Interviewer: The starting design is an 87-residue minibinder with this sequence: SLQAIRNLEKFIRKQERYKARSKRKLRLYKRYLKMARAMRAAAPSEEVEQLVRALEFDIEWLKEKIEGRKHFIAELKARLAAMKAAA

Its target is a DUF2513 domain-containing protein from Bacteroidota: MERKKITLIELPELEAEILQLCIFPEAFESIVDEVLTEKKESVIADAVKNLLHYKLLIAANHQNSMSWIYDSDKMRESSFKATADGVEWMEANGQV

A model of the two together, with the target as the first chain:
């Protein structure tokens, strides 16, 4: 049985950490707080976009209504959760 | 292997940290809900009603996430113990 191609993708450490964090849905602001990078939010946003591109994350639009009321930025009003492919990637790459 | 055990231990520590943050946020939101309910009682409005409903919903979501992560961590710890026994 052949291994899925998606599990062969090499992810930078930041993207792998975001994926591990998002096993349960996480708002973008929580990802920023938890990753504790000294780099700007834009670096984290790019990492999230890359994971979305590979379909290892999906935007889970849940209802943190307080974020919703104040957010004009699509990224900041979204939550993210690892997909089944994201979980498989983590398992195949020794993360879990 | 010892590397796999160390990796899983690190992963479990991350999951515990994430759970702790969610618990802190839950405590904060419960405090906000108490305040919002007092505001509603003193001066009802559509705005205050929406705030109360949003907090109630977010609190239930946080509770579900914390419980799910608790069970996930328990499963990971069982896996870690099995790996150590086989080493």
């Amino acid at each position: 049985m052949e291994r899925k191609k998606i599990t062969l993708i090499e992810l930078p450490e930041l993207e792998a950490e975001i994926l591990q964090l998002c096993i349960f849905p996480e708002a973008f602001e929580s990802i920023v707080d938890e990753v504790l990078t000294e780099k700007k939010e834009s670096v984290i946003a790019d990492a999230v976009k890359n994971l979305l591109h590979y379909k290892l994350l999906i935007a889970a639009n849940h209802q943190n209504s307080m974020s919703w009321i104040y957010d004009s930025d699509k990224m900041r009003e979204s939550s993210f959760k690892a997909t089944a492919d994201g979980v498989e990637w983590m398992e195949a790459n020794g993360q879990v | 292997s010892l590397q796999a055990i160390r990796n899983l231990e690190k992963f479990i520590r991350k999951q515990e940290r994430y759970k702790a943050r969610s618990k802190r946020k839950l405590r904060l939101y419960k405090r906000y809900l108490k305040m919002a309910r007092a505001m509603r009682a003193a001066a009802p409005s559509e705005e205050v009603e929406q705030l109360v409903r949003a907090l109630e919903f977010d609190i239930e979501w946080l509770k579900e996430k914390i419980e799910g992560r608790k069970h996930f961590i328990a499963e990971l710890k069982a896996r870690l113990a099995a790996m150590k026994a086989a080493a």

How does the binder sit?

Designer: All structures and outcomes here are computed predictions, plausible but untested by experiment. Two binder helices meet the target. On the first, Phe11 lies against target Gln20, Ile23 and Val96, Tyr18 covers target Leu21, and Arg17 and Arg21 form salt bridges with target Glu34. On the second, Lys65, Arg69 and Phe72 gather around target Phe24, in a loop, and the two basic residues pair with target Glu26.

Interviewer: Take the candidate with p.Trp61Leu and p.Arg69Leu. Trp61 rests on target Pro25 and His62, while Arg69 engages target Phe24 and Glu26. What happens?

Designer: It is predicted to bind worse. Leu61 only grazes target His62 and Ser79. Leu69 keeps the Phe24 contact without the salt bridge, and binder Lys65 loses its hydrogen bond to the Pro25 backbone. Lost bulk and lost charge may both matter.

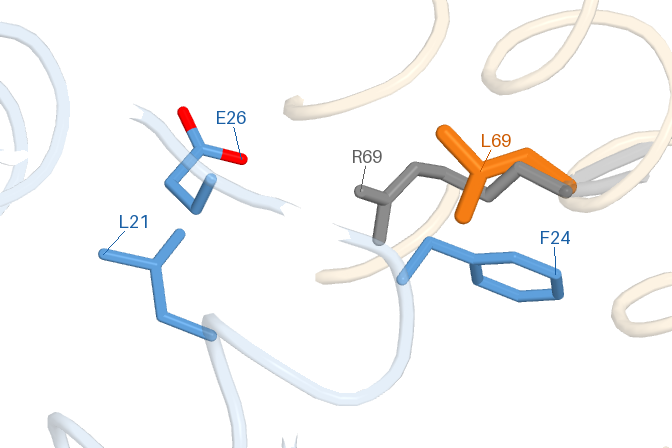
Replacement p.Arg69Leu near target Phe24 and Glu26, with the old side chain gray, the new one orange and target residues blue. The close-ups each come from a single predicted structure, whose polar contacts are dashed; the text counts only contacts that most of the models share.

Interviewer: What about p.Phe11Asn with p.Phe72Leu? Both rings touch target Ile23, and Phe72 also meets Phe24.

Designer: Predicted binding is about unchanged, so the starting design remains the incumbent, our best so far. Leu72 makes little contact, but Asn11 hydrogen-bonds to target Gln20 and the backbones of Gly94 and Gln95. Binder Lys10 also gains a salt bridge with target Glu13. New polar contacts may offset the lost packing.

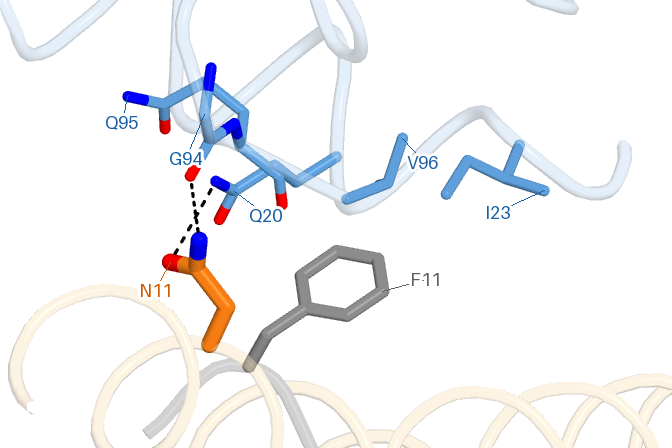
Replacement p.Phe11Asn among target Gln20, Ile23, Gly94, Gln95 and Val96.

Interviewer: And p.Ala54Tyr with p.Asp58His? Ala54 brushes target Ser65, and Asp58 brushes target Gln63 and Asn64.

Designer: The pair is predicted to be harmless, but brings no gain and is not kept. Neither new side chain settles against the target, which suggests they sit at the fringe of the interface.

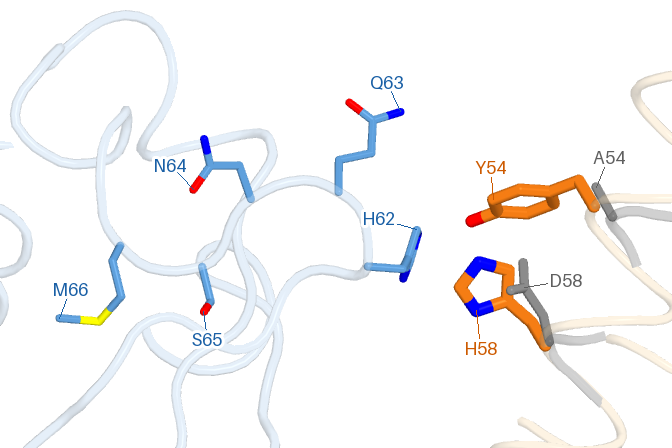
Replacements p.Asp58His and p.Ala54Tyr beside target His62 through Met66.

Interviewer: How do p.Tyr18Ile and p.Arg79Met fare? Tyr18 lies on target Leu21 and Glu34, while Arg79 skims target Val96.

Designer: They are predicted to impair binding, and the binder cannot be placed reliably. A short, branched isoleucine may fail to span the surface the ring covers, though the two replacements cannot be separated.

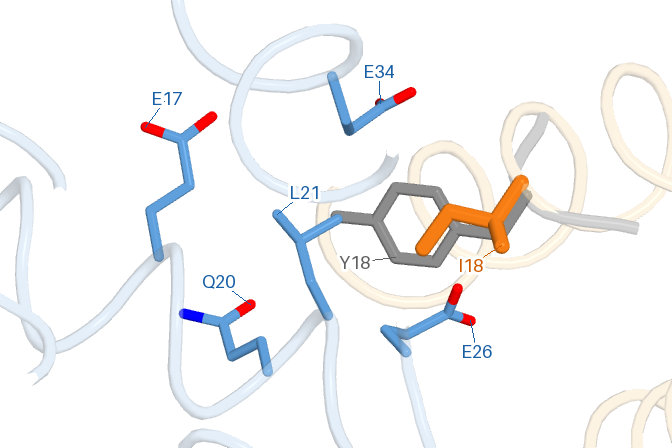
Replacement p.Tyr18Ile near target Leu21 and Glu34.

Interviewer: Consider p.Tyr18Lys, p.Val52Ile and p.Arg69Tyr. Val52 has no lasting target contact, whereas Tyr18 covers target Leu21 and Arg69 pairs with target Glu26.

Designer: This candidate is predicted to bind far worse, with no dependable pose. It removes a packing ring from one helix and a salt-bridging charge from the other, plausibly loosening both.

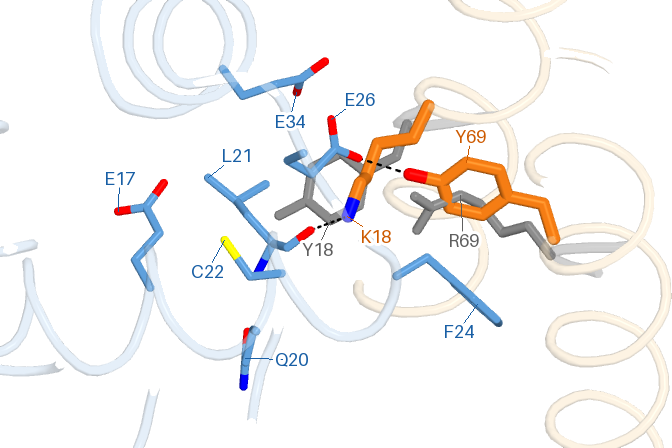
Replacements p.Tyr18Lys and p.Arg69Tyr around target Leu21, Phe24, Glu26 and Glu34.

Interviewer: What of p.Lys14Arg with p.Phe57Glu? Lys14 hydrogen-bonds to target Gln20, and Phe57 leans on target Gln63.

Designer: Together they are predicted to be harmful. Arg14 keeps the hydrogen bond and adds packing and a salt bridge with target Glu17, but Glu57 finds no steady partner. Losing the ring, or adding negative charge near an acidic target, may outweigh that gain.

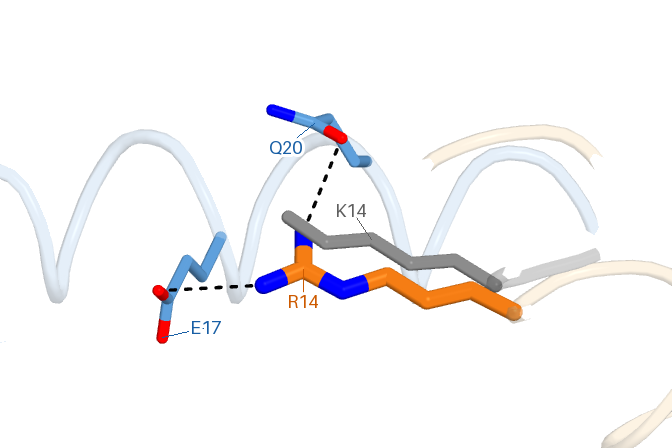
Replacement p.Lys14Arg beside target Glu17 and Gln20.

Interviewer: And p.Asp58Glu with p.Arg69Val? Asp58 scarcely reaches target Gln63 and Asn64, while Arg69 spans target Phe24 and Glu26.

Designer: These are predicted to impair binding severely, leaving the placement uncertain. Valine is the likelier cause, since it has neither the reach nor the charge to pair with Glu26.

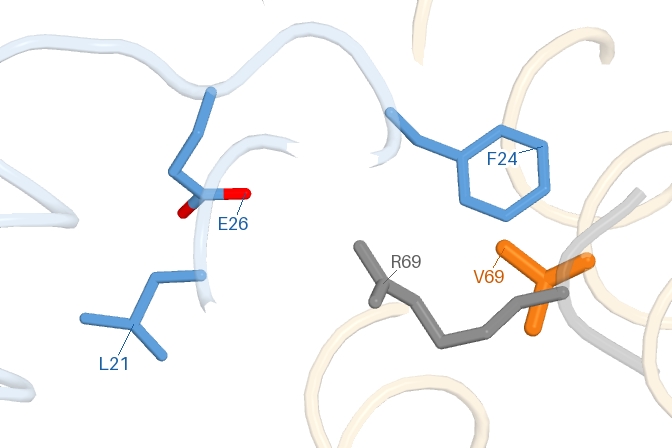
Replacement p.Arg69Val near target Leu21, Phe24 and Glu26.

Interviewer: Now p.Trp61Phe, p.Gly68Asp and p.Arg69Lys. On the target, Trp61 covers Pro25 and His62, Gly68 grazes Phe24, and Arg69 meets Phe24 and Glu26.

Designer: The trio is predicted to improve binding and becomes the incumbent. Lys69 preserves both the packing and the salt bridge, and Asp68 rests on Phe24. Phe61 only brushes Pro25, and binder Arg17 loses its bridge to target Glu34. Fuller coverage of Phe24 might help, but the contacts do not clearly explain the gain.

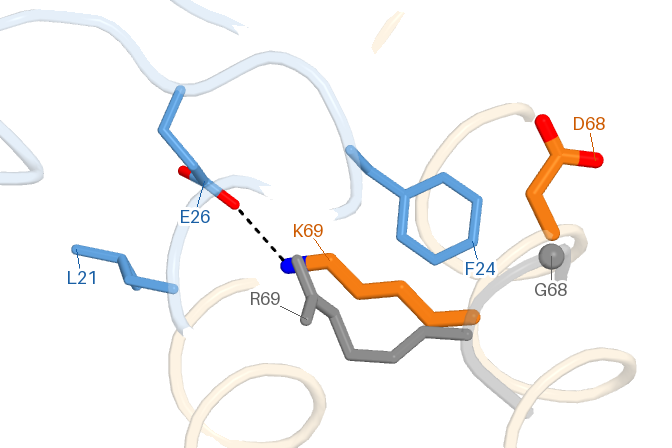
Replacements p.Arg69Lys and p.Gly68Asp beside target Phe24 and Glu26.

Interviewer: From there, what about p.Asp68Trp and p.Lys69Arg? Both current residues touch target Phe24, and Lys69 pairs with target Glu26.

Designer: The candidate is predicted to bind worse. Both positions keep the same partners, so the contacts offer no explanation.

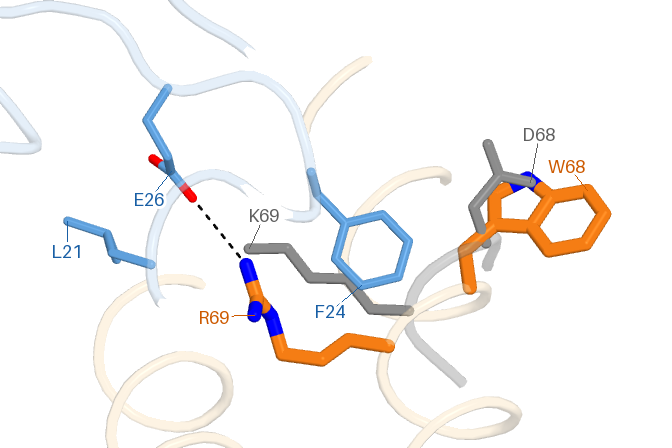
Replacements p.Lys69Arg and p.Asp68Trp beside target Phe24 and Glu26.

Interviewer: Take p.Gln15Arg, p.Lys69Tyr and p.Arg79Lys. Gln15 hydrogen-bonds to the target's Gln20 backbone, Lys69 bridges to its Glu26, and Arg79 skims its Val96.

Designer: That set is predicted to be very harmful, and no trustworthy arrangement emerges. Tyrosine cannot supply the positive charge at 69, and disturbing the backbone hydrogen bond may add to the cost.

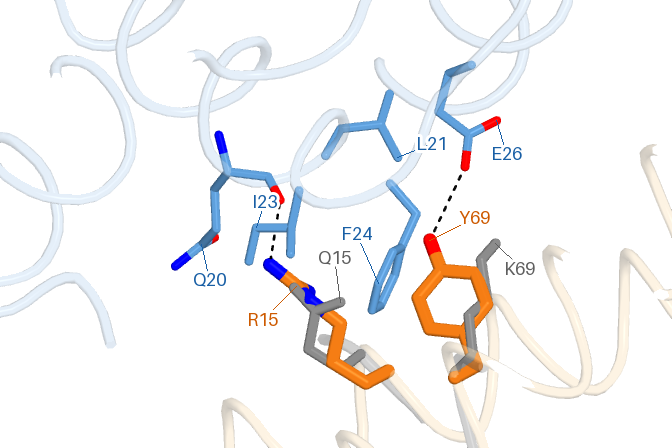
Replacements p.Lys69Tyr and p.Gln15Arg near target Gln20, Phe24 and Glu26.

Interviewer: What about p.Arg21Tyr with p.Phe57Leu? Arg21 lies against target Glu34 in a salt bridge, and Phe57 now just grazes target His62.

Designer: They are predicted to be helpful, and both join the incumbent. Tyr21 spreads over target Ser30, Asp33 and Glu34 and hydrogen-bonds to Asp33. Binder Arg17 gains a hydrogen bond to the Glu34 backbone and contact with target Leu36. Leu57 has no steady partner, so the ring's broad fit on this target helix seems the likelier reason.

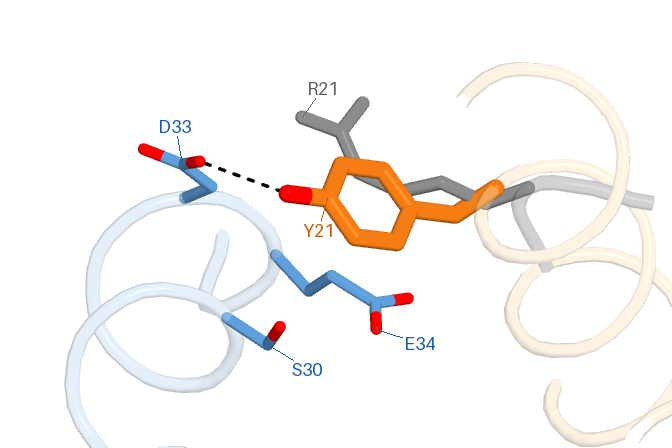
Replacement p.Arg21Tyr beside target Ser30, Asp33 and Glu34.

Interviewer: Then p.Phe11Lys, p.Tyr21Asn and p.Phe72Thr? The phenylalanines both contact target Ile23, and Tyr21 covers that helical patch.

Designer: The result is predicted to bind much worse and has no reliable pose. Three aromatic rings give way to polar side chains, probably removing too much packing surface at once.

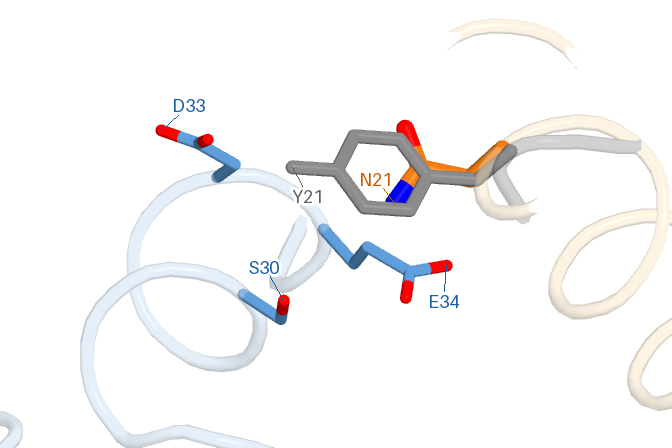
Replacement p.Tyr21Asn, overlaid on the incumbent's pose, with target Ser30, Asp33 and Glu34.

Interviewer: How about p.Phe11Tyr, p.Tyr18Asn and p.Lys69Ile? On the target, Phe11 touches Gln20, Ile23 and Val96, Tyr18 now touches Gln20 and Leu21, and Lys69 meets Phe24 and Glu26.

Designer: They are predicted to impair binding greatly. With the pose unresolved, the cause is uncertain, but earlier candidates that lose Tyr18 or the charge at 69 also suffer.

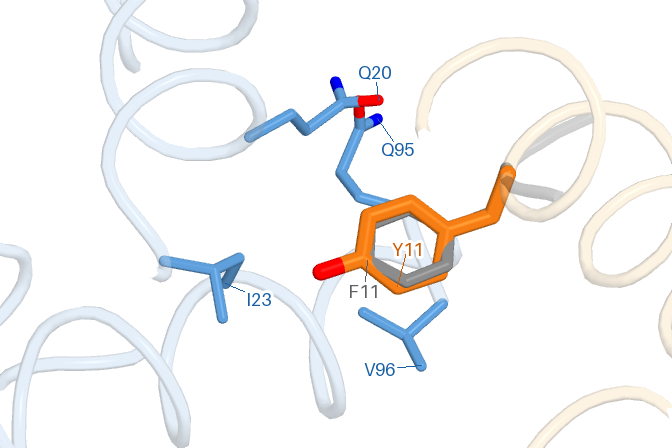
Replacement p.Phe11Tyr, overlaid on the incumbent's pose, with target Gln20, Ile23 and Val96.

Interviewer: Suppose p.Phe11Tyr comes with p.Asn7Ser and p.Tyr21Phe instead. Asn7 hydrogen-bonds to the target's Gly94 backbone, and Tyr21 to its Asp33.

Designer: This too is predicted to bind far worse, without a convincing placement. Phenylalanine lacks the hydroxyl for Asp33, serine may fall short of Gly94, and Tyr11 brings a polar group toward nonpolar neighbours. Any of these could contribute.

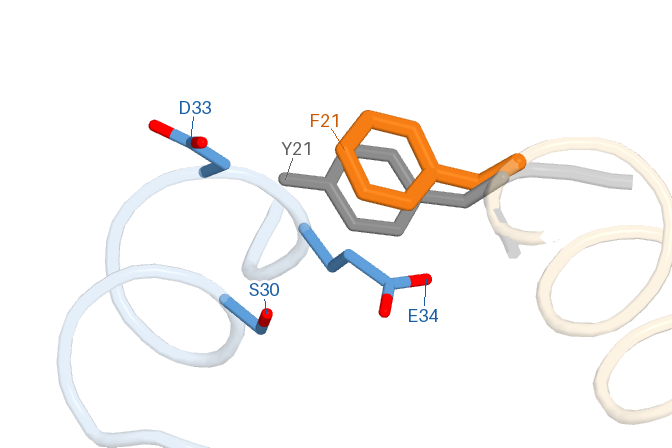
Replacement p.Tyr21Phe, overlaid on the incumbent's pose, with target Ser30, Asp33 and Glu34.

Interviewer: And p.Asp58Glu with p.Asp68Gly? Asp58 currently has no stable target contact, and Asp68 rests on target Phe24.

Designer: This candidate is predicted to bind better and takes over as the incumbent. Glu58, one carbon longer, hydrogen-bonds to target His62, while the restored Gly68 only brushes Phe24. The extra reach probably helps. Asp68 appears dispensable, and the earlier setback involving Glu58 points more firmly to Val69.

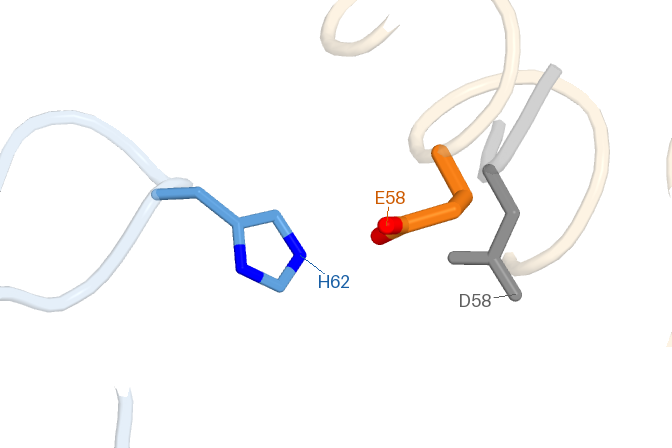
Replacement p.Asp58Glu beside target His62.

Interviewer: Consider p.Tyr21Gln, p.Phe72Asn and p.Arg79Val. Tyr21 covers target Ser30, Asp33 and Glu34, Phe72 covers target Ile23 and Phe24, and Arg79 skims target Val96.

Designer: The combination is predicted to be severely harmful, and its position on the target is unclear. Each helix loses a ring, and the smaller amides probably cannot replace that packing.

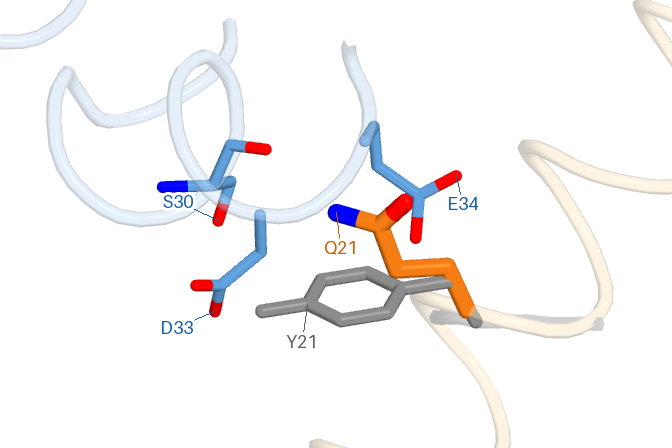
Replacement p.Tyr21Gln, overlaid on the incumbent's pose, with target Ser30, Asp33 and Glu34.

Interviewer: Starting from those same contacts, what do p.Tyr21Arg and p.Arg79Lys do?

Designer: They are predicted to impair binding. Arg21 recovers its salt bridge with target Glu34 but gives up Ser30 and Asp33, while Lys79 still only skims Val96. This suggests that the patch, although acidic, prefers tyrosine's broad face and hydrogen bond to a complementary charge.

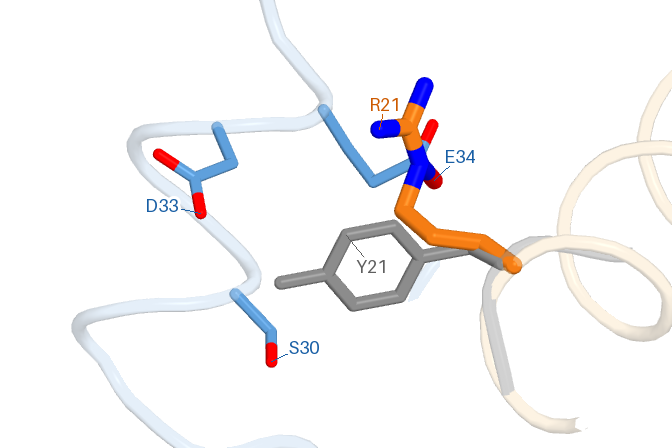
Replacement p.Tyr21Arg beside target Ser30, Asp33 and Glu34.

Interviewer: What about p.Gln15Thr and p.Arg17Val? Gln15 bonds to the target's Gln20 backbone, and Arg17 now holds target Glu34 by both a backbone hydrogen bond and a salt bridge.

Designer: That candidate is predicted to bind much worse. Neither shorter side chain keeps a steady contact, and binder Tyr21 also loses target Ser30 and Asp33. The long polar residues may hold the first helix where the tyrosine can engage.

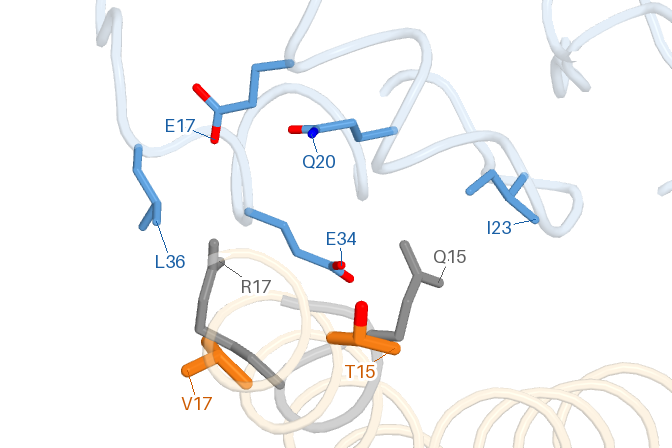
Replacements p.Arg17Val and p.Gln15Thr near target Gln20, Glu34 and Leu36.

Interviewer: And p.Tyr21Glu with p.Lys25Tyr? Tyr21 lies over target Ser30, Asp33 and Glu34, and Lys25 hydrogen-bonds to that serine.

Designer: They are predicted to be very harmful, leaving no credible pose. Glu21 would face two acidic residues just as a nearby positive charge disappears, so repulsion is a reasonable inference.

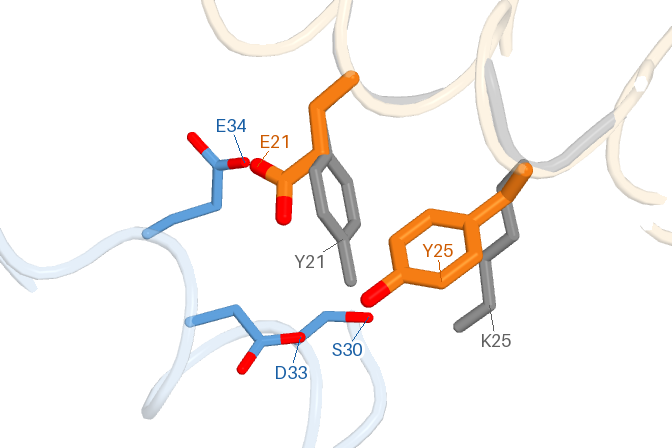
Replacements p.Tyr21Glu and p.Lys25Tyr, overlaid on the incumbent's pose, with target Ser30, Asp33 and Glu34.

Interviewer: Which design is best overall?

Designer: The incumbent carrying p.Arg21Tyr, p.Phe57Leu, p.Asp58Glu, p.Trp61Phe and p.Arg69Lys is predicted to bind far better than the start, with a confidently modelled interface. Its sequence is: SLQAIRNLEKFIRKQERYKAYSKRKLRLYKRYLKMARAMRAAAPSEEVEQLVRALELEIEFLKEKIEGKKHFIAELKARLAAMKAAA

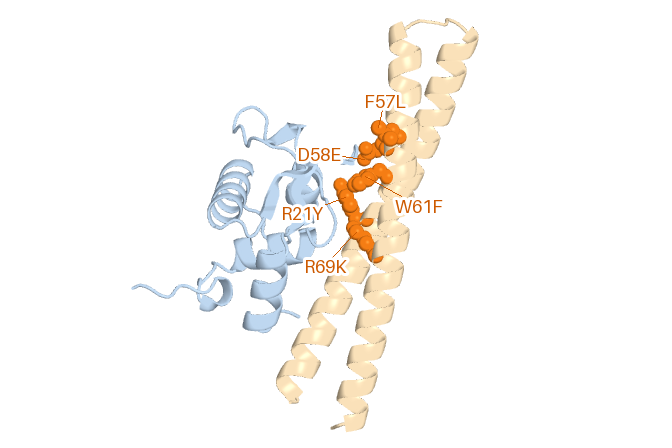
The whole final complex, with the target pale blue, the binder pale orange and side chains that differ from the start as orange spheres.

Interviewer: What does this target want from a binder?

Designer: The predictions favor aromatic packing flanked by long polar side chains. On the first helix, that means Tyr21 against target Ser30, Asp33 and Glu34, Tyr18 on target Leu21, and Phe11 by target Ile23 and Val96. Around them, Lys14 and Gln15 bond to target Gln20, and Arg17 to target Glu34.

On the second helix, they favor lysines at 65 and 69, whose carbon chains can lie on target Phe24 while their charged tips reach Glu26. Phe72 covers target Ile23 and Phe24, Phe61 settles on target Pro25 and His62, and Glu58 bonds to that histidine.

They disfavor an uncharged residue at 69, short branched residues at 15 and 17, and giving up either interface tyrosine, including for an acid at 21. Positions 11 and 72 show some latitude when new hydrogen bonds accompany the change. Because every candidate combines replacements, each single-position preference remains an inference.